Side-chain swaps in an antibody Fv against Immunity protein 7

An arginine projected from a helix of the target, Immunity protein 7, and lay against a phenylalanine ring of the starting antibody. The site around it was largely helical and rich in charged residues. All structures here were predicted, and all effects were computed at the interface rather than measured.

Target: MFEYHGWITVRETAEDDDDDARLQEIVDGIAARIRELDSPYLLDLRWMNGEAFIHLGGFRNHHDPKIPAFFREVGQRAPGSYGLLHLWDDEDPGRENEFRVLRLVRGRVAEDTETLLSPCIPVLEDPFTPSA

Starting design: VH: EVQLVQSGAEVKKPGASVKVSCKASGYTVSFYFTHWVRQAPGQGLEWIGGIIPVAGRIVYRRKFQGRVTMTADTSTSTVYMELSSLRSEDTAVYYCARIFPGSDDEVWGQGTLVTVSS VL: DVQVTQSPSSLSASVGDRVTITCRSSQSDEESKFFNPRSWYLHKPGKAPQLLIYEAKYRASGVPDRFSGSGSGTDFTLTISSLQPEDFATYYCMQDWDTILTFGQGTKVEIK

In silico complex, binder last:
């Protein structure tokens, strides 16, 4: 099983000096990429209150490398972007009950561990961990 | 249907410049990374640099920094690679490619032979 | 500067043989296991390089099942389980590190 949930705020730069025309071109390019991906699951790009946002999510049988690759691709296209992508892959040895988090900041992606929620067995939600 | 078509073979003298074109069809070139890769006779593949026009982002391999210029003309869906101060070791077949390392959606041009000789 | 070293530089094999080609990068995988930006290419004279494997282990569209890739960290491999006549070519690994592409030196697979 492969489960993912994510969001991205799309920005041209990390500074507060956006070029609206350049941002629109970047957003148009991401929209074209979304159409090529043709995801059967949530992959939405829209303007909200003058900001561009992406929301994505799905639940599949197996890992799809195009999902984390797209998340990284947005950062490469729009270096001011930030967001999170939670990923669970029950075929990942040693991480079968663990959300991994991809964190996008300043066009760079890093992997972190989800500290609040477990995907299958609620381990992180309990403050006491049972003895083995 | 998605293609990259490159300009024809060129013969240049040492010290000259060459500008190779790469015309995209079936997609909007400004939205995608286009990379340039060459192969000299008897050598392996060598990356030169890449451009994504809409982001204004250009990356050159350090070896070519100062000799290479990559540009785009979005009105003609064409990207260019210009290499200056040519040497005999710049003799190679030059390829353009749309490459996504995280997917198999890549496309290569047919290659352009550049020959540098006295 | 990331370096990618490919071995062997050449090999001789017969149709039906199992072939393994290895690459080693000077730096490990990028940010996480969800990214393995390593690819394998087949290159024949007079043709553009052909993508075989992306993300270390996924076959590109139309690539036969006899091609497989594996590895993470600094070491990654291409395996051809049963060589066919059309597989005699030069093979390259490639690594993407922060949009900088690095090719291995190549492995020429020749008929014995």
């Amino acid at each position: 099983m492969f489960e993912y949930h994510g969001w991205i705020t799309v920005r041209e730069t990390a500074e507060d000096d956006d070029d609206d025309a350049r941002l629109q071109e970047i957003v148009d390019g991401i929209a074209a990429r979304i159409r090529e991906l043709d995801s059967p699951y949530l992959l939405d790009l829209r303007w909200m209150n003058g900001e561009a946002f992406i929301h994505l999510g799905g639940f599949r049988n197996h890992h799809d490398p195009k999902i984390p690759a797209f998340f990284r691709e947005v950062g490469q296209r729009a270096p001011g972007s930030y967001g999170l992508l939670h990923l669970w892959d029950d075929e990942d040895p040693g991480r079968e009950n663990e959300f991994r988090v991809l964190r996008l900041v300043r066009g760079r992606v890093a992997e972190d561990t989800e500290t609040l929620l477990s995907p299958c067995i609620p381990v992180l939600e309990d403050p006491f961990t049972p003895s083995a | 249907e998605v293609q990259l078509v490159q300009s024809g073979a060129e013969v240049k003298k040492p010290g000259a410049s060459v500008k190779v074109s790469c015309k995209a069809s079936g997609y909007t070139v400004s939205f995608y990374f286009t990379h340039w890769v060459r192969q000299a006779p008897g050598q392996g593949l060598e990356w030169i640099g890449g451009i994504i026009p809409v982001a204004g982002r250009i990356v050159y391999r350090r070896k070519f920094q100062g000799r290479v210029t990559m540009t785009a003309d979005t009105s003609t869906s064409t990207v260019y690679m210009e290499l200056s101060s040519l040497r005999s070791e710049d003799t190679a077949v030059y390829y353009c490619a749309r490459i996504f390392p995280g997917s198999d959606d890549e496309v290569w041009g047919q290659g352009t032979l550049v020959t540098v000789s006295s | 500067d990331v370096q990618v070293t490919q071995s062997p530089s050449s090999l001789s094999a017969s149709v039906g043989d199992r072939v393994t080609i290895t690459c080693r990068s000077s730096q490990s995988d990028e940010e996480s296991k969800f990214f393995n930006p390593r690819s394998w290419y087949l290159h024949k004279p007079g043709k553009a390089p052909q993508l075989l494997i992306y993300e270390a282990k996924y076959r590109a569209s139309g690539v036969p099942d006899r091609f497989s890739g594996s590895g993470s960290g600094t070491d990654f491999t291409l395996t051809i389980s049963s060589l066919q006549p059309e597989d005699f070519a030069t093979y390259y690994c490639m690594q993407d590190w922060d949009t900088i592409l690095t090719f291995g030196q190549g492995t020429k697979v020749e008929i014995k």

Binder residues are marked HC (heavy chain) or LC (light chain), and unmarked residues are the target's. Numbering is sequential along each chain. At the start, the HC loops lay mainly along the helix running from Glu25 to Glu36, while the first LC loop covered His63, Pro68, Arg72 and nearby strands. Each mutant was made from, and compared with, the best design so far, called the reference.

The first mutant changed HC phenylalanine 31 to tyrosine and HC glycine 102 to valine. The phenylalanine, in CDR-H1, had rested on Asp28, Gly29 and Ala32, with a backbone hydrogen bond to Arg77. The glycine, in CDR-H3, had grazed Pro65, Lys66 and Ala69. Together the swaps compromised predicted affinity and were dropped. The complex could not be modelled reliably, and neither swap could be blamed alone.

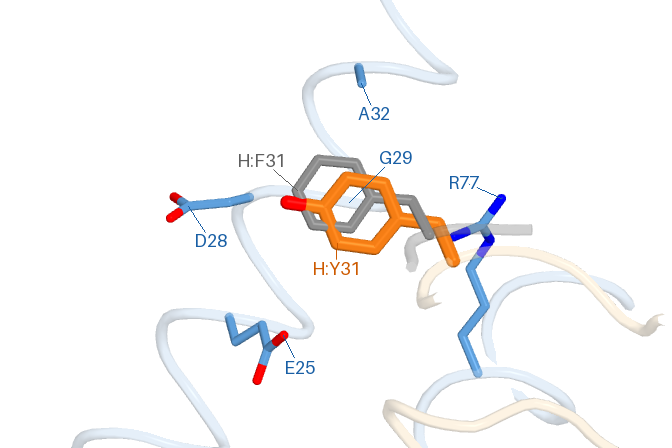
HC phenylalanine 31 to tyrosine near Asp28, Gly29, Ala32 and Arg77, with the old side chain gray, the new one orange and target residues blue. These views use one predicted model apiece and draw its polar contacts as dashes; a bond that most other predictions lack is treated as absent in the text.

HC phenylalanine 100 to leucine replaced a CDR-H3 ring that had leaned on Arg33 and Glu73. The swap was predicted to make a better binder, and this mutant became the reference. Leucine kept the Arg33 contact, which HC Tyr32 now shared, although salt bridges from HC Asp104 to Lys66 and HC Asp105 to Arg33 were lost. The smaller side chain may have fitted more easily between the helices.

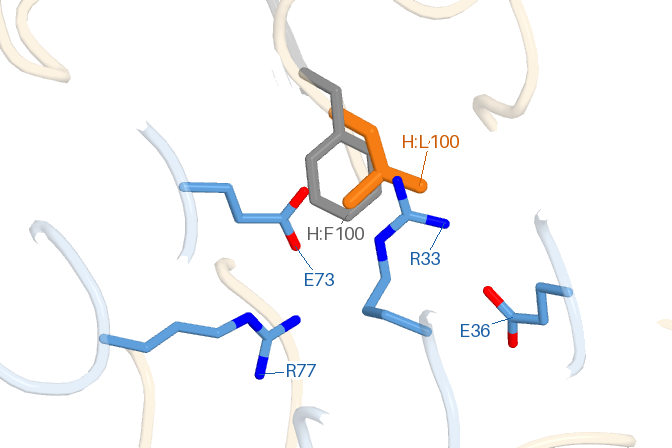
HC phenylalanine 100 to leucine, with Arg33, Glu36, Glu73 and Arg77.

HC isoleucine 52 to valine shortened a CDR-H2 side chain that had touched Arg77. Modelled association was disfavored relative to the reference, which was retained. Valine made no lasting contact, suggesting that isoleucine's extra carbon was needed to reach the arginine.

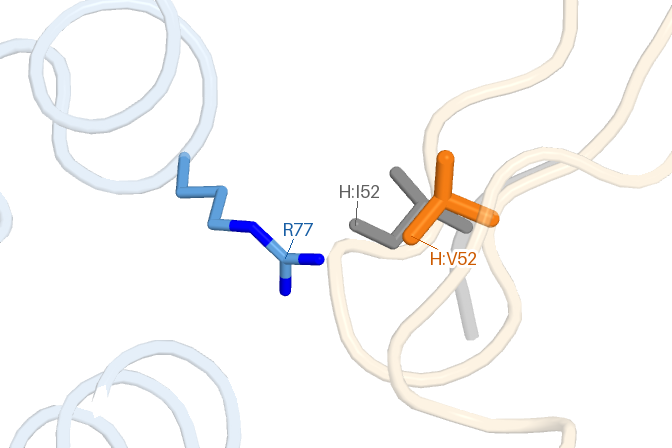
HC isoleucine 52 to valine beside Arg77.

LC isoleucine 100 to threonine altered a CDR-L3 residue with no consistent hold on the target. In the models, the mutant bound about as favorably as the reference, and it was not kept. Threonine also stayed clear of the target, which probably explained the tolerance, though neighboring LC Thr99 now met Gln76.

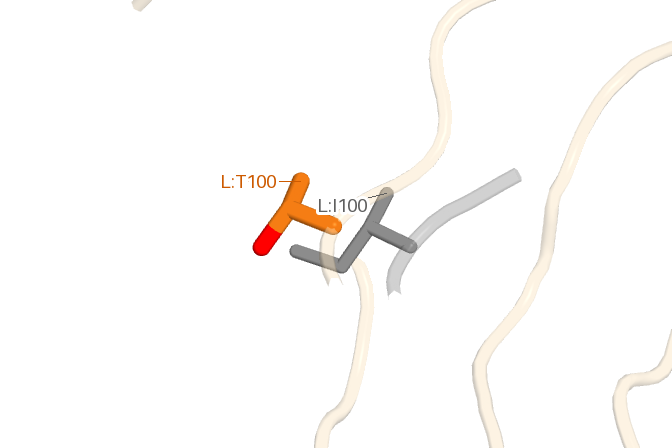
LC isoleucine 100 to threonine, with no target residue near enough to draw.

HC phenylalanine 31 to arginine was paired with LC lysine 33 to arginine. The ring had covered Asp28, Gly29 and Ala32, while the CDR-L1 lysine had lain against Arg95 and made a backbone hydrogen bond to Glu111. With both applied, binding was expected to weaken greatly, and the reference stood. No trustworthy arrangement of the complex emerged. Trading a ring for a positive charge near Arg77 may have been costly, but the swaps were not tested separately.

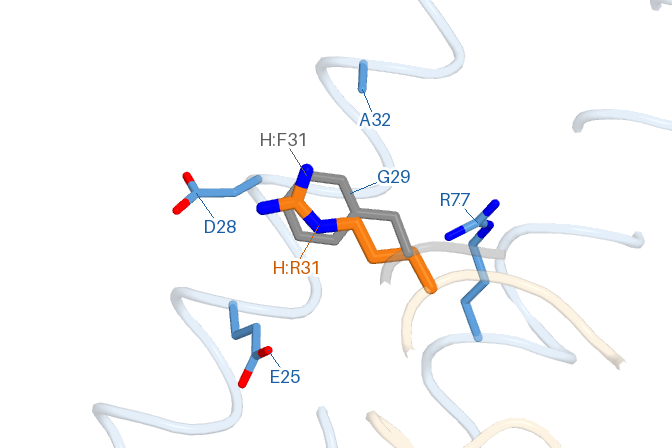
HC phenylalanine 31 to arginine, with Asp28, Gly29, Ala32 and Arg77.

HC serine 103 to arginine enlarged a CDR-H3 residue that had only brushed Lys66. The mutant showed reduced predicted binding and was set aside. Its placement on the target was uncertain, so repulsion from Lys66 or Arg33 remained a conjecture.

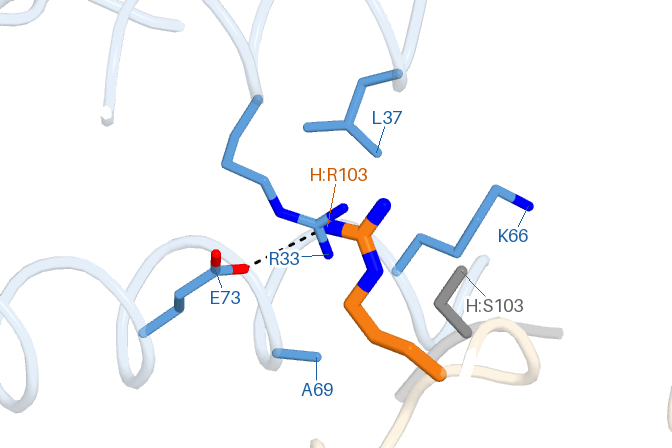
HC serine 103 to arginine, with Arg33, Leu37, Lys66, Ala69 and Glu73.

HC phenylalanine 31 to tryptophan came with LC phenylalanine 34 to tyrosine. The HC ring had sat over Asp28, Gly29 and Ala32, and the LC ring, in CDR-L1, among His63, Pro68, Leu87 and Arg100. The pair improved computed affinity, and both entered the reference. Tryptophan kept the helix contacts and the backbone bond to Arg77, while tyrosine exchanged Arg100 for Leu102 and Glu111. Among other shifts, HC Ser30 gained a hydrogen bond to Glu25, HC Phe33 reached Gln76 and HC Val54 reached Arg77. A broad ring plausibly suited the flat patch at Gly29, which has no side chain, but the credit belonged to the pair.

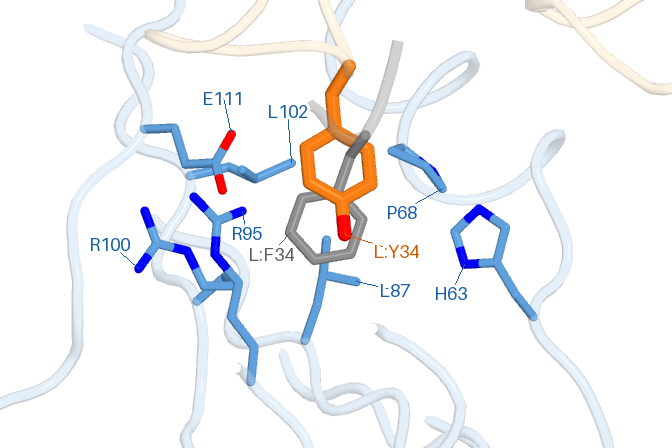
LC phenylalanine 34 to tyrosine among His63, Pro68, Leu87, Arg100, Leu102 and Glu111.

HC tryptophan 31 to leucine was combined with HC glycine 102 to aspartate. The tryptophan had spanned Asp28, Gly29 and Ala32, and the glycine had skimmed Pro65, Lys66 and Ala69. The result was predicted to be a far poorer binder and was discarded. Leucine touched Gly29 and Arg77 but lost Asp28 and Ala32. Aspartate met Ala69 and formed a salt bridge with Arg72. That bridge apparently could not offset reduced helix coverage, the loss of a compact, flexible glycine, or both.

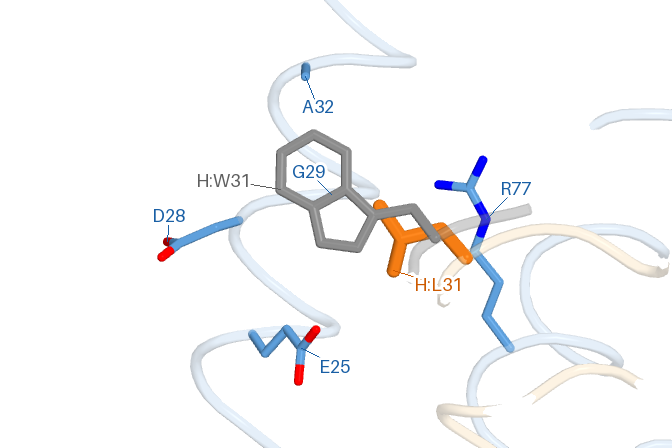
HC tryptophan 31 to leucine, with Asp28, Gly29, Ala32 and Arg77.

LC aspartate 96 to glutamate lengthened a CDR-L3 acid that had formed a salt bridge with Arg72. Computed association was less favorable than for the reference, so aspartate stayed. The bridge survived, but HC Val54 left Arg77, LC Tyr34 moved from Leu102 to Arg100, and LC Phe35 picked up Pro68. Holding the same bridge with a longer arm may have nudged the rest of the interface.

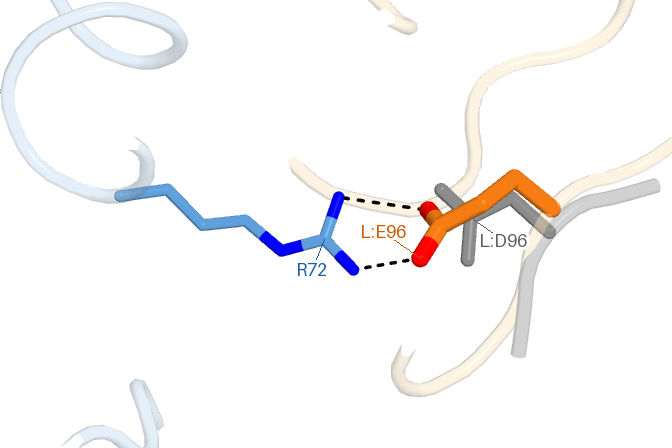
LC aspartate 96 to glutamate beside Arg72.

HC tyrosine 32 to arginine replaced a CDR-H1 ring in marginal contact with Glu36 and Arg77. The modelled mutant bound far less favorably than the reference and was rejected. No dependable binding geometry was found, and such light contacts did not explain so large a loss. The ring may have supported its loop, or the new charge may have been repelled by Arg33 and Arg77.

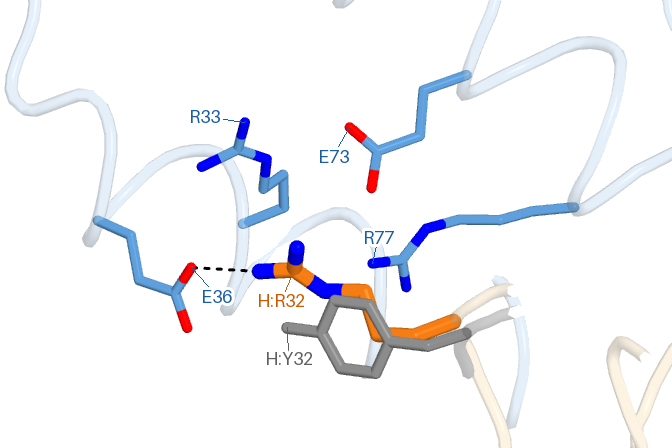
HC tyrosine 32 to arginine, with Arg33, Glu36, Glu73 and Arg77.

HC serine 30 to tyrosine accompanied LC serine 32 to lysine. These serines, each in its chain's first loop, had hydrogen-bonded to Glu25 and Glu111, respectively. Binding was expected to persist about unchanged, and neither swap was adopted. Tyrosine hydrogen-bonded to Arg22 and Glu25, whereas lysine found no stable partner. The binder also shifted, drawing HC Trp31 off Asp28 and Ala32 and onto Glu25 and Arg77. Gains and losses may have cancelled.

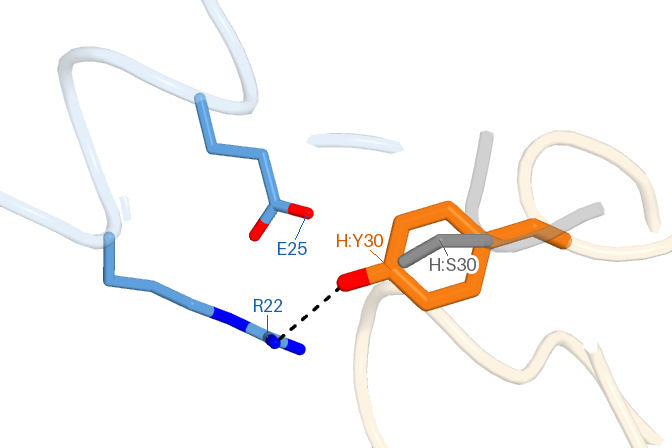
HC serine 30 to tyrosine, with Arg22 and Glu25.

HC glycine 56 to tyrosine added a ring where CDR-H2 had just reached Arg22. The mutant showed essentially unchanged predicted binding, and glycine was retained. The ring settled against Arg22, a contact perhaps too peripheral to matter.

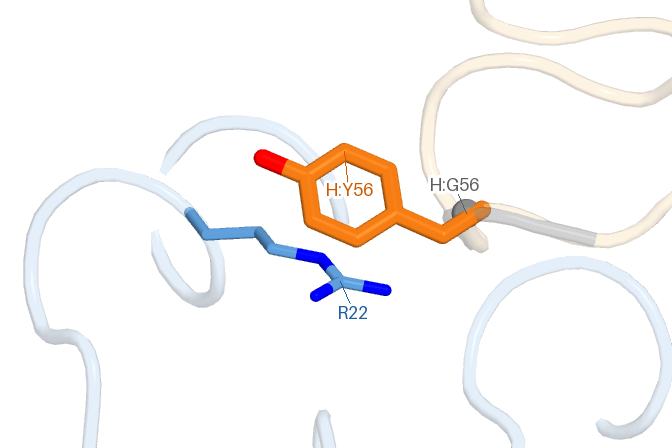
HC glycine 56 to tyrosine beside Arg22.

LC threonine 99 to aspartate changed a CDR-L3 residue that had lightly touched Arg72 and Gln76. The swap improved predicted affinity and was taken into the reference. Aspartate formed a salt bridge with Arg72 and a hydrogen bond to Gln76. HC Leu100 met Glu73, HC Pro101 met Gln76 and HC Asp105 regained its bridge to Arg33, while LC Phe35 lost Leu102. A short acid probably suited this spot because it could join LC Asp96 around the arginine's positive charge without adding much bulk.

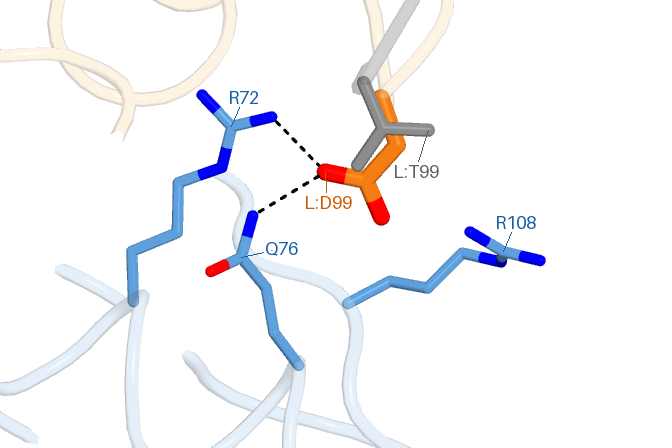
LC threonine 99 to aspartate, with Arg72, Gln76 and Arg108.

LC lysine 33 to glutamine neutralized a residue that had bridged to Asp92, sat near the like charge of Arg95 and made a backbone hydrogen bond to Glu111. The swap was predicted to leave binding about the same and was not carried forward. Glutamine simply rested against Asp92. Losing an attraction and a repulsion together may have left little net change.

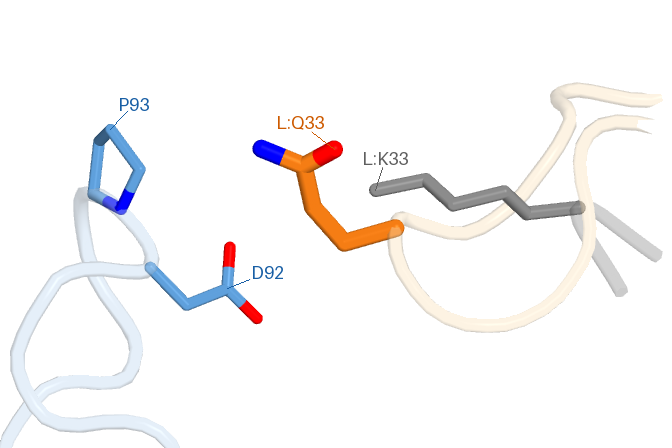
LC lysine 33 to glutamine near Asp92 and Pro93, with the old binder laid onto the new pose.

The best design overall carried HC phenylalanine 31 to tryptophan, HC phenylalanine 100 to leucine, LC phenylalanine 34 to tyrosine and LC threonine 99 to aspartate. It was predicted to bind far better than the start, and its interface was modelled with confidence.

Final design: VH: EVQLVQSGAEVKKPGASVKVSCKASGYTVSWYFTHWVRQAPGQGLEWIGGIIPVAGRIVYRRKFQGRVTMTADTSTSTVYMELSSLRSEDTAVYYCARILPGSDDEVWGQGTLVTVSS VL: DVQVTQSPSSLSASVGDRVTITCRSSQSDEESKYFNPRSWYLHKPGKAPQLLIYEAKYRASGVPDRFSGSGSGTDFTLTISSLQPEDFATYYCMQDWDDILTFGQGTKVEIK

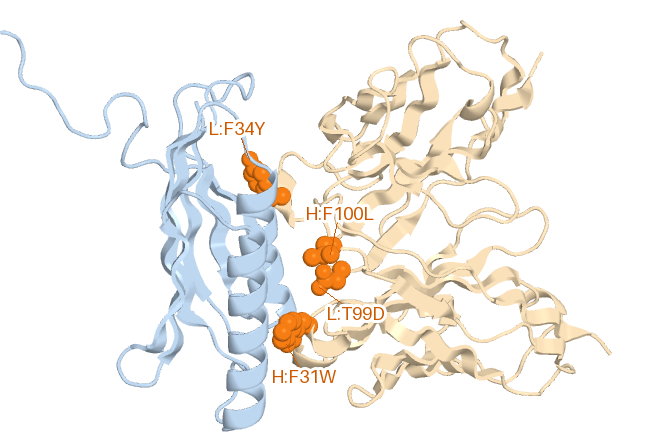
The whole final complex, with the target pale blue, the binder pale orange and side chains that differ from the start as orange spheres.

Against this target, the predictions favored an aromatic ring on each of two patches: HC Trp31 over Asp28, Gly29 and Ala32, and LC Tyr34 among His63, Pro68, Leu87 and Leu102, although these were only introduced together. They favored short acids at LC 96 and LC 99 around Arg72, with LC Asp98 pairing with Arg108 nearby. Aliphatic size also mattered, with isoleucine preferred to valine at HC 52, against Arg77, and leucine to phenylalanine at HC 100.

A ring at HC 56, threonine at LC 100 and a neutral side chain at LC 33 brought no computed benefit. The predictions argued against glutamate at LC 96 and against arginine at HC 32 or HC 103, both near positive target residues. On the weaker evidence of paired swaps, they also favored keeping glycine at HC 102 and avoiding nonaromatic side chains at HC 31.